# Side chains at the interface of a minibinder and a fatty-acid binding protein

The target, a cytosolic fatty-acid binding protein domain-containing protein from Metatheria: MTFPKQLLGKWRLVESKGFDEYMKEVGVGMALRKMAGMAKPDVYISENGDVITIKTESTIKTTQFSFKLGEKFDETTADGRKTQTLCTLDNDTLIQLQAWDGKESTITRKVEDGKLLVDCVMNNVTCHRVYEKAE

The starting design, a helical minibinder of 78 residues: SGAERRRRRRDMRHLLAVLRRRLRDEGYSDRQIEKAARSLARQIRERGMLGEAARLAKVVEKMSPEALREIVEDAKKQ

Predicted starting complex, target first:
Amino acid sequence: MTFPKQLLGKWRLVESKGFDEYMKEVGVGMALRKMAGMAKPDVYISENGDVITIKTESTIKTTQFSFKLGEKFDETTADGRKTQTLCTLDNDTLIQLQAWDGKESTITRKVEDGKLLVDCVMNNVTCHRVYEKAE
Amino acid sequence: SGAERRRRRRDMRHLLAVLRRRLRDEGYSDRQIEKAARSLARQIRERGMLGEAARLAKVVEKMSPEALREIVEDAKKQ
């Protein structure tokens, strides 16, 4: 089965709610949260065969990870966590489950009305971010 | 490598100098400034962000007085 093509491309952040709260929940200190909150990242999602790559570029940091659906991999997150990560599909929604130190966080990505909707969840804390296609 | 370690130390010193200058301009005491600088340095090390110190300095240069106040207040809890 193929990766949803609507997810592919360059995406630019245009809305963010709850990002500070989410970063606090995953353990980011306040000074770094303030700096990260000033960033407006671009996200690139691409595929090559069955390998998917998600690259995030901001004024502070560029990170990138690659994976195959259904196969666990080691990820170093933009905020410095080292996680065991699994990415799966539920219909056209990409689900990224990160696990570290007995904790977990789930990131979901889907396209609605031409916008990339990204939810980040840890415990009872949810961040909602919206990206537009940047071409 | 030795060259990379020297660059990271230089960039961290620069970042912290920018933070100290911004806080001094806002009228904070030497004690408040140093505590904030130590707190930022600790957070950077904990998150493995030494390589980003130069970019972080540019962000700190543009921070609002309100954001700087929050950094000082958070450092008091440390």

The site centred on a target helix carrying M30, A31, L32, K34, M35 and M38, with G27 to G29 leading into it. Next to this largely hydrophobic stretch lay target I60 and the charged K61 and D79. The starting binder faced the site with helices 2, 3 and 4 and the loop between the last two. Every structure and binding effect described here was computed, and none was measured.

## The hydrophobic patch and its polar rim

Trial 1 applied L56→V + D74→T to the starting design, and predicted affinity decreased sharply. Binder L56 had sat among target L32, M35 and I60, while D74, on helix 4, had rested against target M30. The variant could not be placed reliably, so its contacts were unknown. Valine and threonine both branch close to the backbone and tend to suit helices poorly, and valine has less reach than leucine, so either edit could have contributed.

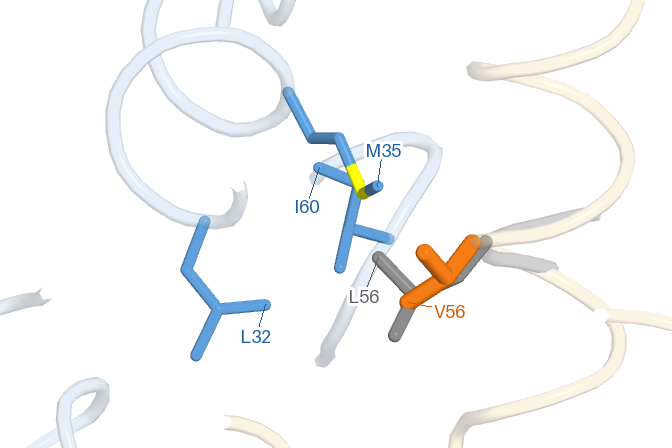
L56→V laid onto the earlier pose, with the old side chain in gray, the new one in orange, and target L32, M35 and I60 in blue. Each close-up shows one of several predicted models, with close polar atoms joined by dashes; some don't hold up in repeat predictions, and the text doesn't count them.

With R47→E + E52→Q, trial 2 was predicted to bind worse than the start. R47, on binder helix 2, had formed a salt bridge with target D79 and hydrogen bonds to the backbone of V26, G27 and D79. Glutamate can neither donate those bonds nor pair with an aspartate. The binder shifted, with E47 now bonding to the backbone of target M30 and L32. On helix 3, E52 had touched target K61, whereas Q52 only grazed M35. Charge reversal beside D79 was a plausible cause, though it was not tested alone.

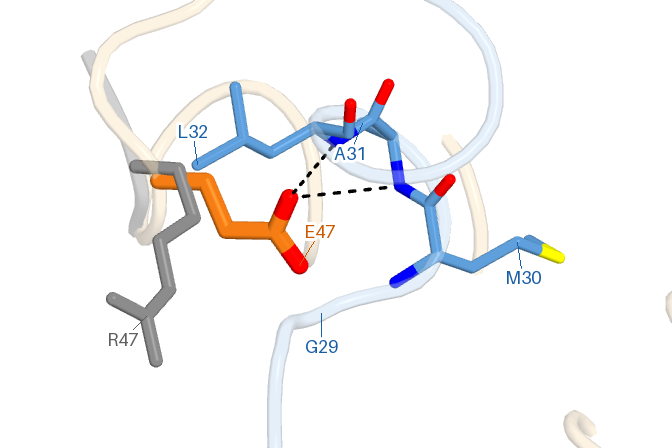
R47→E beside target G29, M30, A31 and L32, with the old binder laid onto the new pose.

Trial 3, R55→Q, left predicted binding essentially unchanged. Both side chains lay against target I60 from binder helix 3, which suggested that the contact relied on their carbon stems and had little need of a positive charge. The edit was not kept.

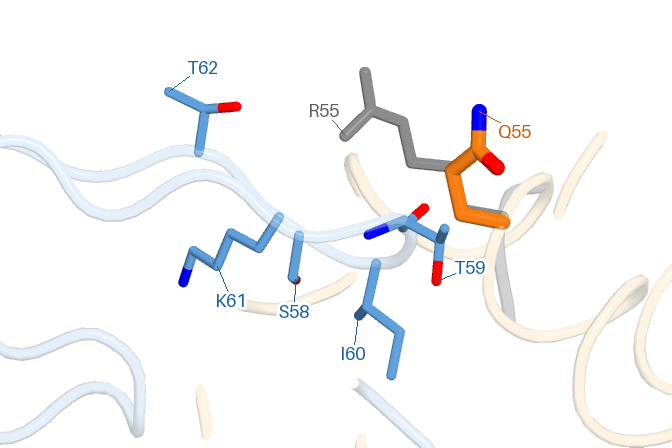
R55→Q next to the target stretch from S58 to T62, including I60.

In trial 4, E52→D made the design less likely to bind, by the model. The shorter acid kept the contact with target K61 and even added a salt bridge to it. Elsewhere, however, binder Q43 lost its packing against target A31, and binder I71 came away from target M30. An exposed ion pair often gains little over the same charges in water, and this one may not have repaid the lost packing.

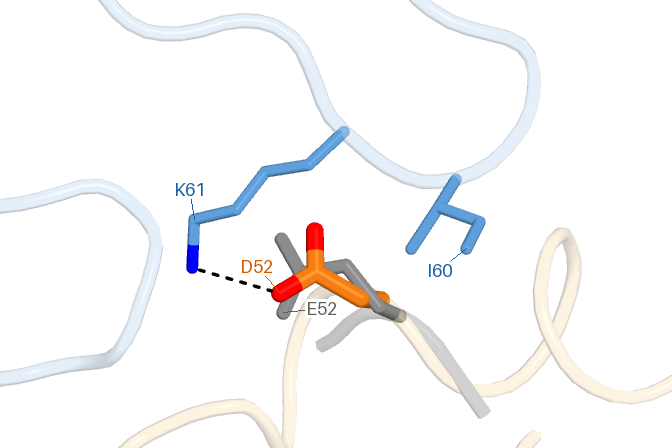
E52→D with target I60 and K61.

Trial 5 combined Q43→F + M49→Y, and predicted binding was greatly reduced. Binder Q43 had hydrogen-bonded to the backbone of M30, A31 and L32 at the start of the target helix, and binder M49 had leaned on L32. No dependable arrangement emerged for the variant. Phenylalanine cannot make those bonds, and two aromatic rings may have crowded L32, but their separate effects were unknown. The starting design remained the running best.

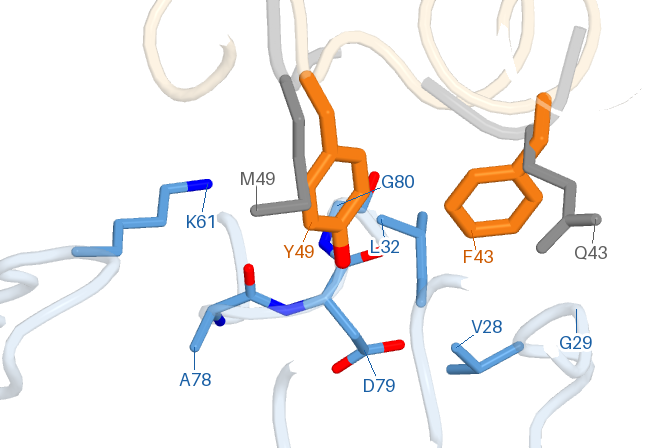
Q43→F + M49→Y laid onto the earlier pose, near target G29, L32, K61 and D79.

## The start of the target helix and the D79 loop

Trial 6 made the single edit D74→E, and predicted affinity increased. Aspartate had simply touched target M30. Glutamate, longer by one methylene, also reached target G29, hydrogen-bonded to the M30 backbone and formed a salt bridge with R33. The first turn of a helix has free backbone NH groups that suit a carboxylate, so the extra reach probably helped in this setting. Binder L56 and M63 also gained contact with target A31, while binder L40 left target M35. This variant became the running best.

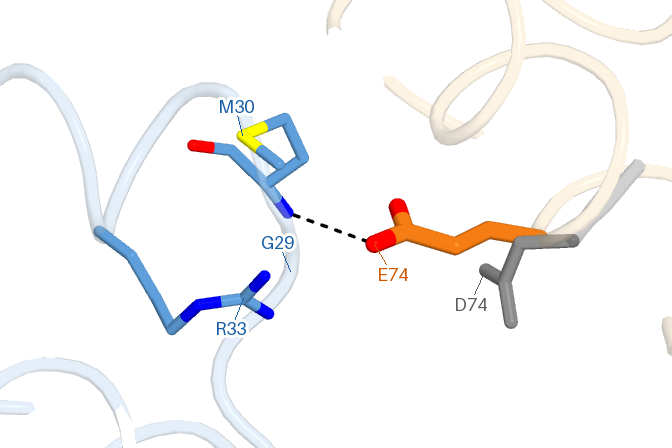
D74→E with target G29, M30 and R33, the old binder laid onto the new pose.

R47→W + M63→Q followed in trial 7 and was predicted to bind far worse than the new running best. Tryptophan still met target L32 and D79 and bonded to the D79 backbone, but arginine's salt bridge and its bond to target G27 were gone. In the binder loop, M63 had covered target A31 and K34, whereas the more polar Q63 touched M30. The lost charge, the lost hydrophobic cover or both could have been responsible.

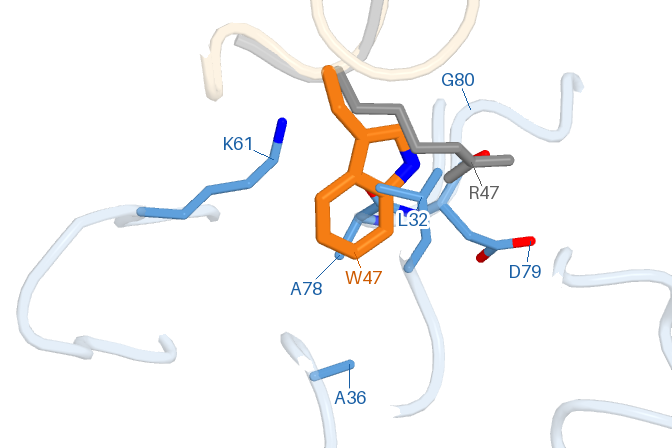
R47→W among target L32, K61 and D79, with the old binder laid onto the new pose.

## Helix 3 and its neighbours over L32 and M35

For Q43→N + L56→V in trial 8, predicted binding was reduced. Each edit shortened a side chain by one carbon. Binder Q43 only brushed the target in the running best, and N43 did likewise. The clearer change was at binder position 56, where leucine had spanned target A31, L32 and M35 but valine reached only M35. As in trial 1, this hinted that leucine's length mattered, although valine was never tried alone.

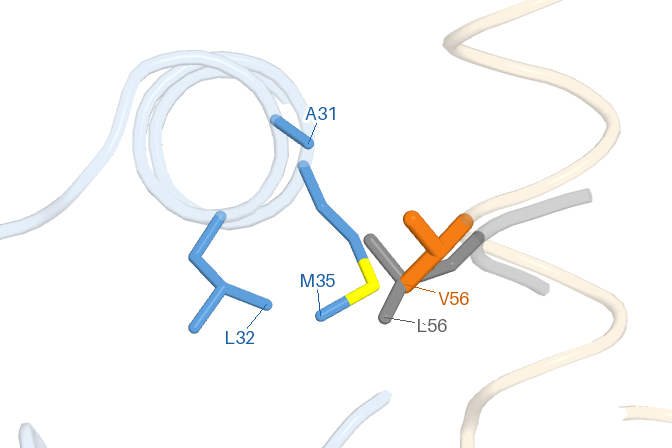
L56→V facing target A31, L32 and M35.

Trial 9, A17→E + K35→L + E52→D, was much less likely to bind, by the model. Binder positions 17 and 35 had no stable contact with the target before or after. D52 again paired with target K61, giving up the contacts that E52 made with target M35 and I60 in this background, and binder L56 lost target A31 and L32. That echoed the trade of packing for a salt bridge in trial 4, though the other edits may also have disturbed the binder's own fold.

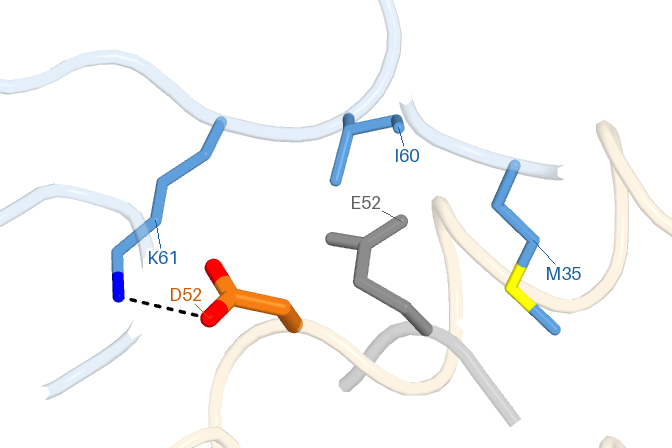
E52→D alongside target M35, I60 and K61.

Trial 10 introduced L40→Y + L56→S + E70→G, and predicted affinity decreased steeply. The model gave no trustworthy placement, so only the old contacts offered clues. Serine put a small polar group where L56 had covered target A31, L32 and M35. Glycine removed E70's salt bridges to target K24 and R33 and may have loosened helix 4. Tyrosine added bulk where L40 had just skimmed target A31. The trial 6 design stayed the running best.

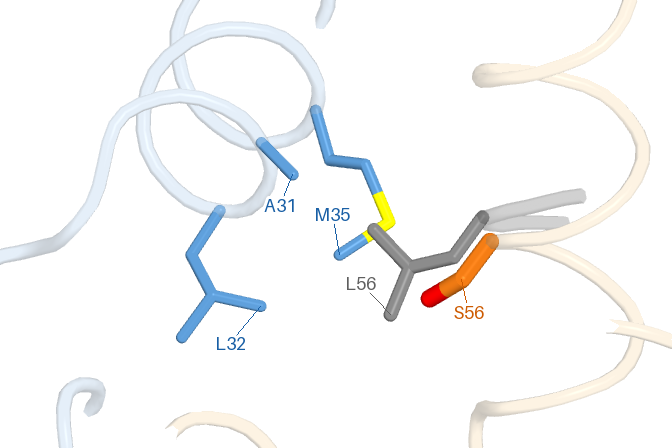
L56→S with target A31, L32 and M35.

## Helix 2 and the polar contacts

After D30→R + I44→V in trial 11, predicted binding was improved. Both positions lay on binder helix 2, and neither held a consistent target contact in either form. The only gain was between binder M63 and target M30, so the contacts did not really explain the result. Both edits were carried forward, together with E74.

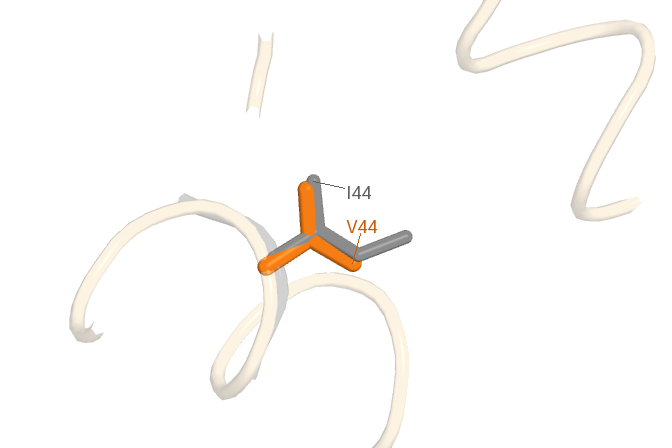
I44→V, with no target residue close enough to be drawn.

Trial 12 added Q43→E alone, and the variant was predicted to bind much worse. Glutamate kept glutamine's hydrogen bond to the target G29 backbone and added packing against G29 and L32, which looked harmless locally. But the binder shifted, its R47 no longer nestled against target D79, and its M49 left target K61. The cost may have come from how the rest of this particular interface adjusted to the new charge.

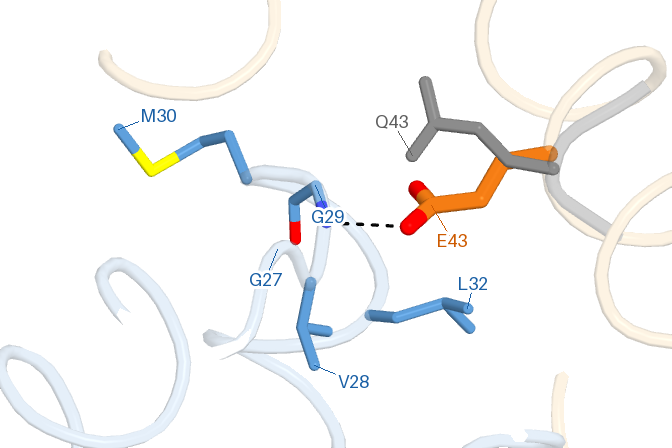
Q43→E near target G27, V28, G29, M30 and L32.

E74→I, in trial 13, greatly reduced predicted binding. The complex could not be modelled with confidence, but isoleucine cannot reproduce glutamate's hydrogen bond to the target M30 backbone or its salt bridge with R33. Despite the neighbouring methionine, this binder position seemed to suit an acid better than a branched hydrophobe.

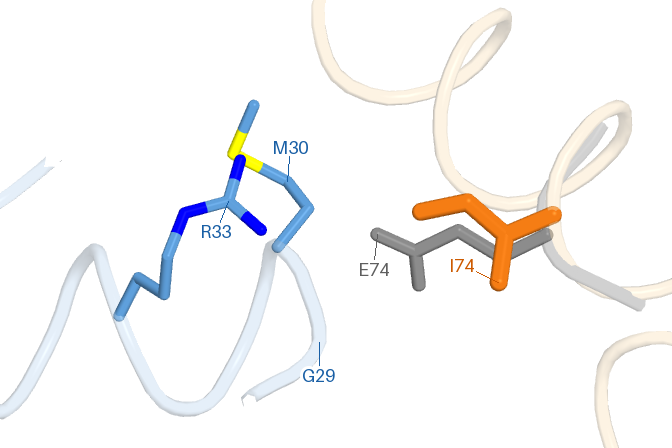
E74→I laid onto the earlier pose, beside target G29, M30 and R33.

Trial 14 paired R47→Q + R55→P, and the design was far less likely to bind, by the model. Q47 still made backbone hydrogen bonds, to target G29 and D79, but had no charge for the D79 salt bridge. P55 stayed against target I60 while losing arginine's contact with M35 and its bond to the T59 backbone. Proline also tends to disrupt helices, so the tolerance for glutamine in trial 3 need not have extended to it. The trial 11 design remained the running best.

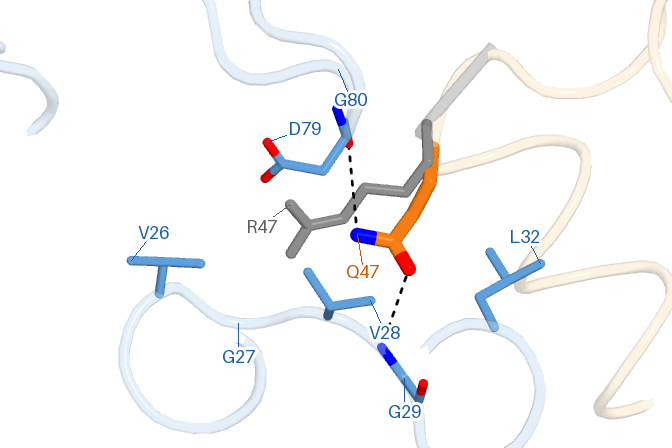
R47→Q with target V26 to G29, L32, D79 and G80.

## The binder loop and helix 4 along M30 and K34

Trial 15 brought together Q43→E + M63→L + E74→D, and predicted affinity increased greatly. The binder settled into a shifted position, with E43 bonded to the target G29 backbone and resting on L32. L63 touched only target K34, where methionine had also met M30 and A31. D74 kept contact with target M30 but gave up the backbone bond and the R33 salt bridge. Meanwhile, binder L40 came onto target L32 and M35, and binder E52 met target K61.

This variant differed from that of trial 12 only by M63→L + E74→D, so one or both of those edits turned the result around. Perhaps the shorter side chains allowed a seating that accommodated E43. All three edits entered the running best.

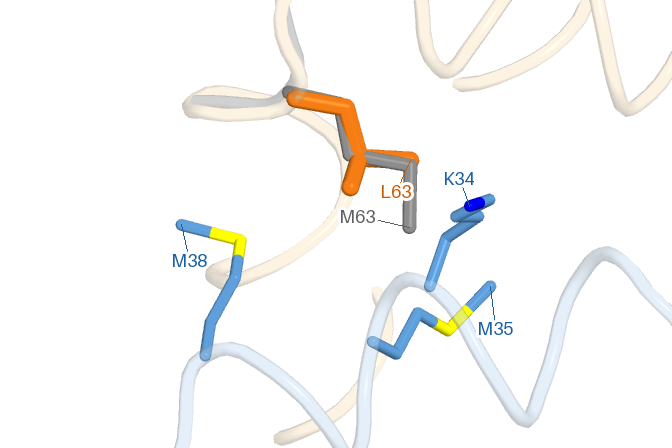
M63→L near target K34, M35 and M38, with the old binder laid onto the new pose.

With E70→M in trial 16, predicted binding was about the same. Methionine lay against target M30 and K34 as glutamate had, but without the K34 salt bridge. That bridge apparently added little, or hydrophobic contact made up for it. E70 was retained.

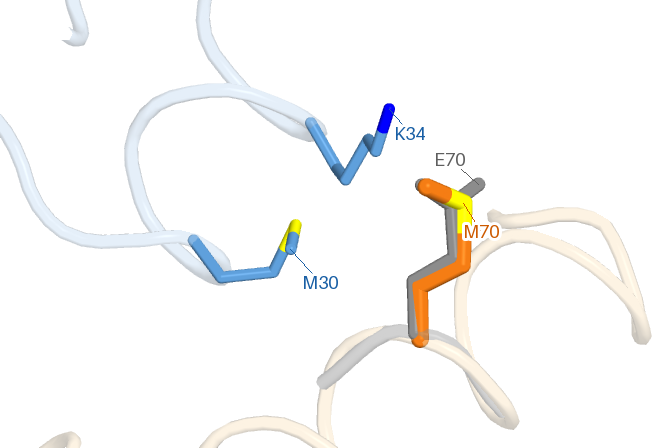
E70→M beside target M30 and K34.

Trial 17, L63→M + E70→F + D74→E, was predicted to bind far worse. M63 spread across target K34, M35 and M38, F70 touched M30 and K34 without a salt bridge, and E74 met M30 without regaining its earlier polar bonds. Binder L40 lost its packing on target L32, as did R47 on target D79 and A67 on target K34. No single edit could be blamed, but the variant restored the combination of E43, M63 and E74 from trial 12, suggesting that these residues fitted together poorly.

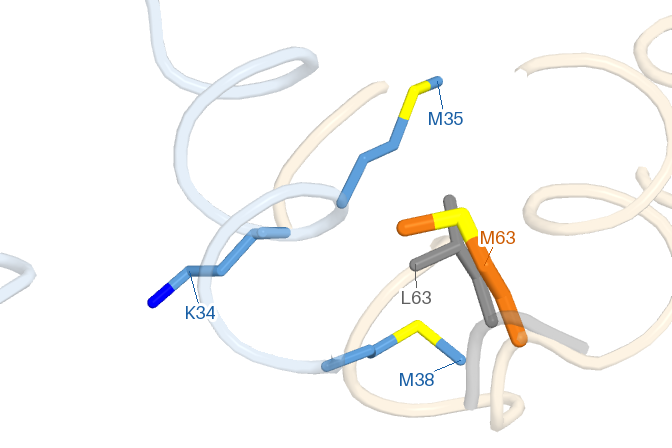
L63→M with target K34, M35 and M38.

## The interface as a whole

The best design overall came from trial 15 and was predicted to bind far better than the start, from which it differed by D30→R + Q43→E + I44→V + M63→L.

Its sequence: SGAERRRRRRDMRHLLAVLRRRLRDEGYSRRQIEKAARSLAREVRERGMLGEAARLAKVVEKLSPEALREIVEDAKKQ

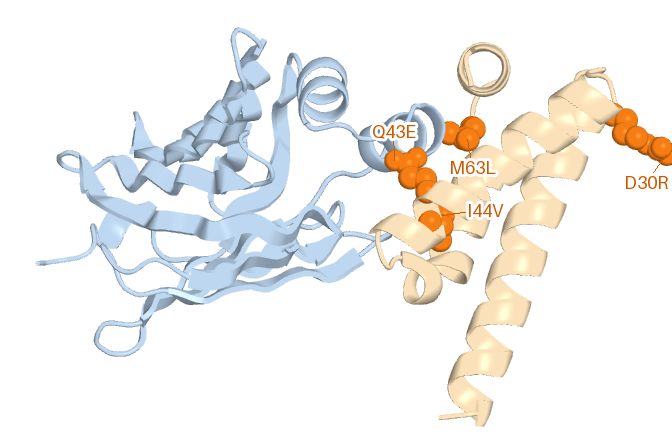
The whole final complex, with the target in pale blue, the binder in pale orange, and side chains that differ from the start as orange spheres.

The predictions favored aliphatic cover for the target's hydrophobic patch. Binder L56 spanned target L32, M35 and I60, flanked by binder L40, V59 and V60, while binder I71 covered target M30 and A31. At the rim they favored arginine at binder position 47, able both to pair with target D79 and to donate hydrogen bonds to the nearby backbone. Every variant that replaced L56 or R47 fared worse, though each carried other edits too.

Along the target helix, the preferred binder residues came as a set: E43 at the G29 backbone, L63 against K34 and D74 against M30. With M63 and E74 in place, the model preferred glutamine at 43. Binder positions 55 and 70 were more forgiving, accepting glutamine and methionine, respectively, which kept the packing without the charge.

The predictions disfavored aspartate at binder position 52 and isoleucine at 74, along with combinations that shortened 56, removed the positive charge at 47, put aromatic rings at 43 and 49, or placed proline or glycine in a contacting helix. They gave no automatic reward for an added salt bridge or a broader local contact, and both tended to fare poorly when packing elsewhere was lost.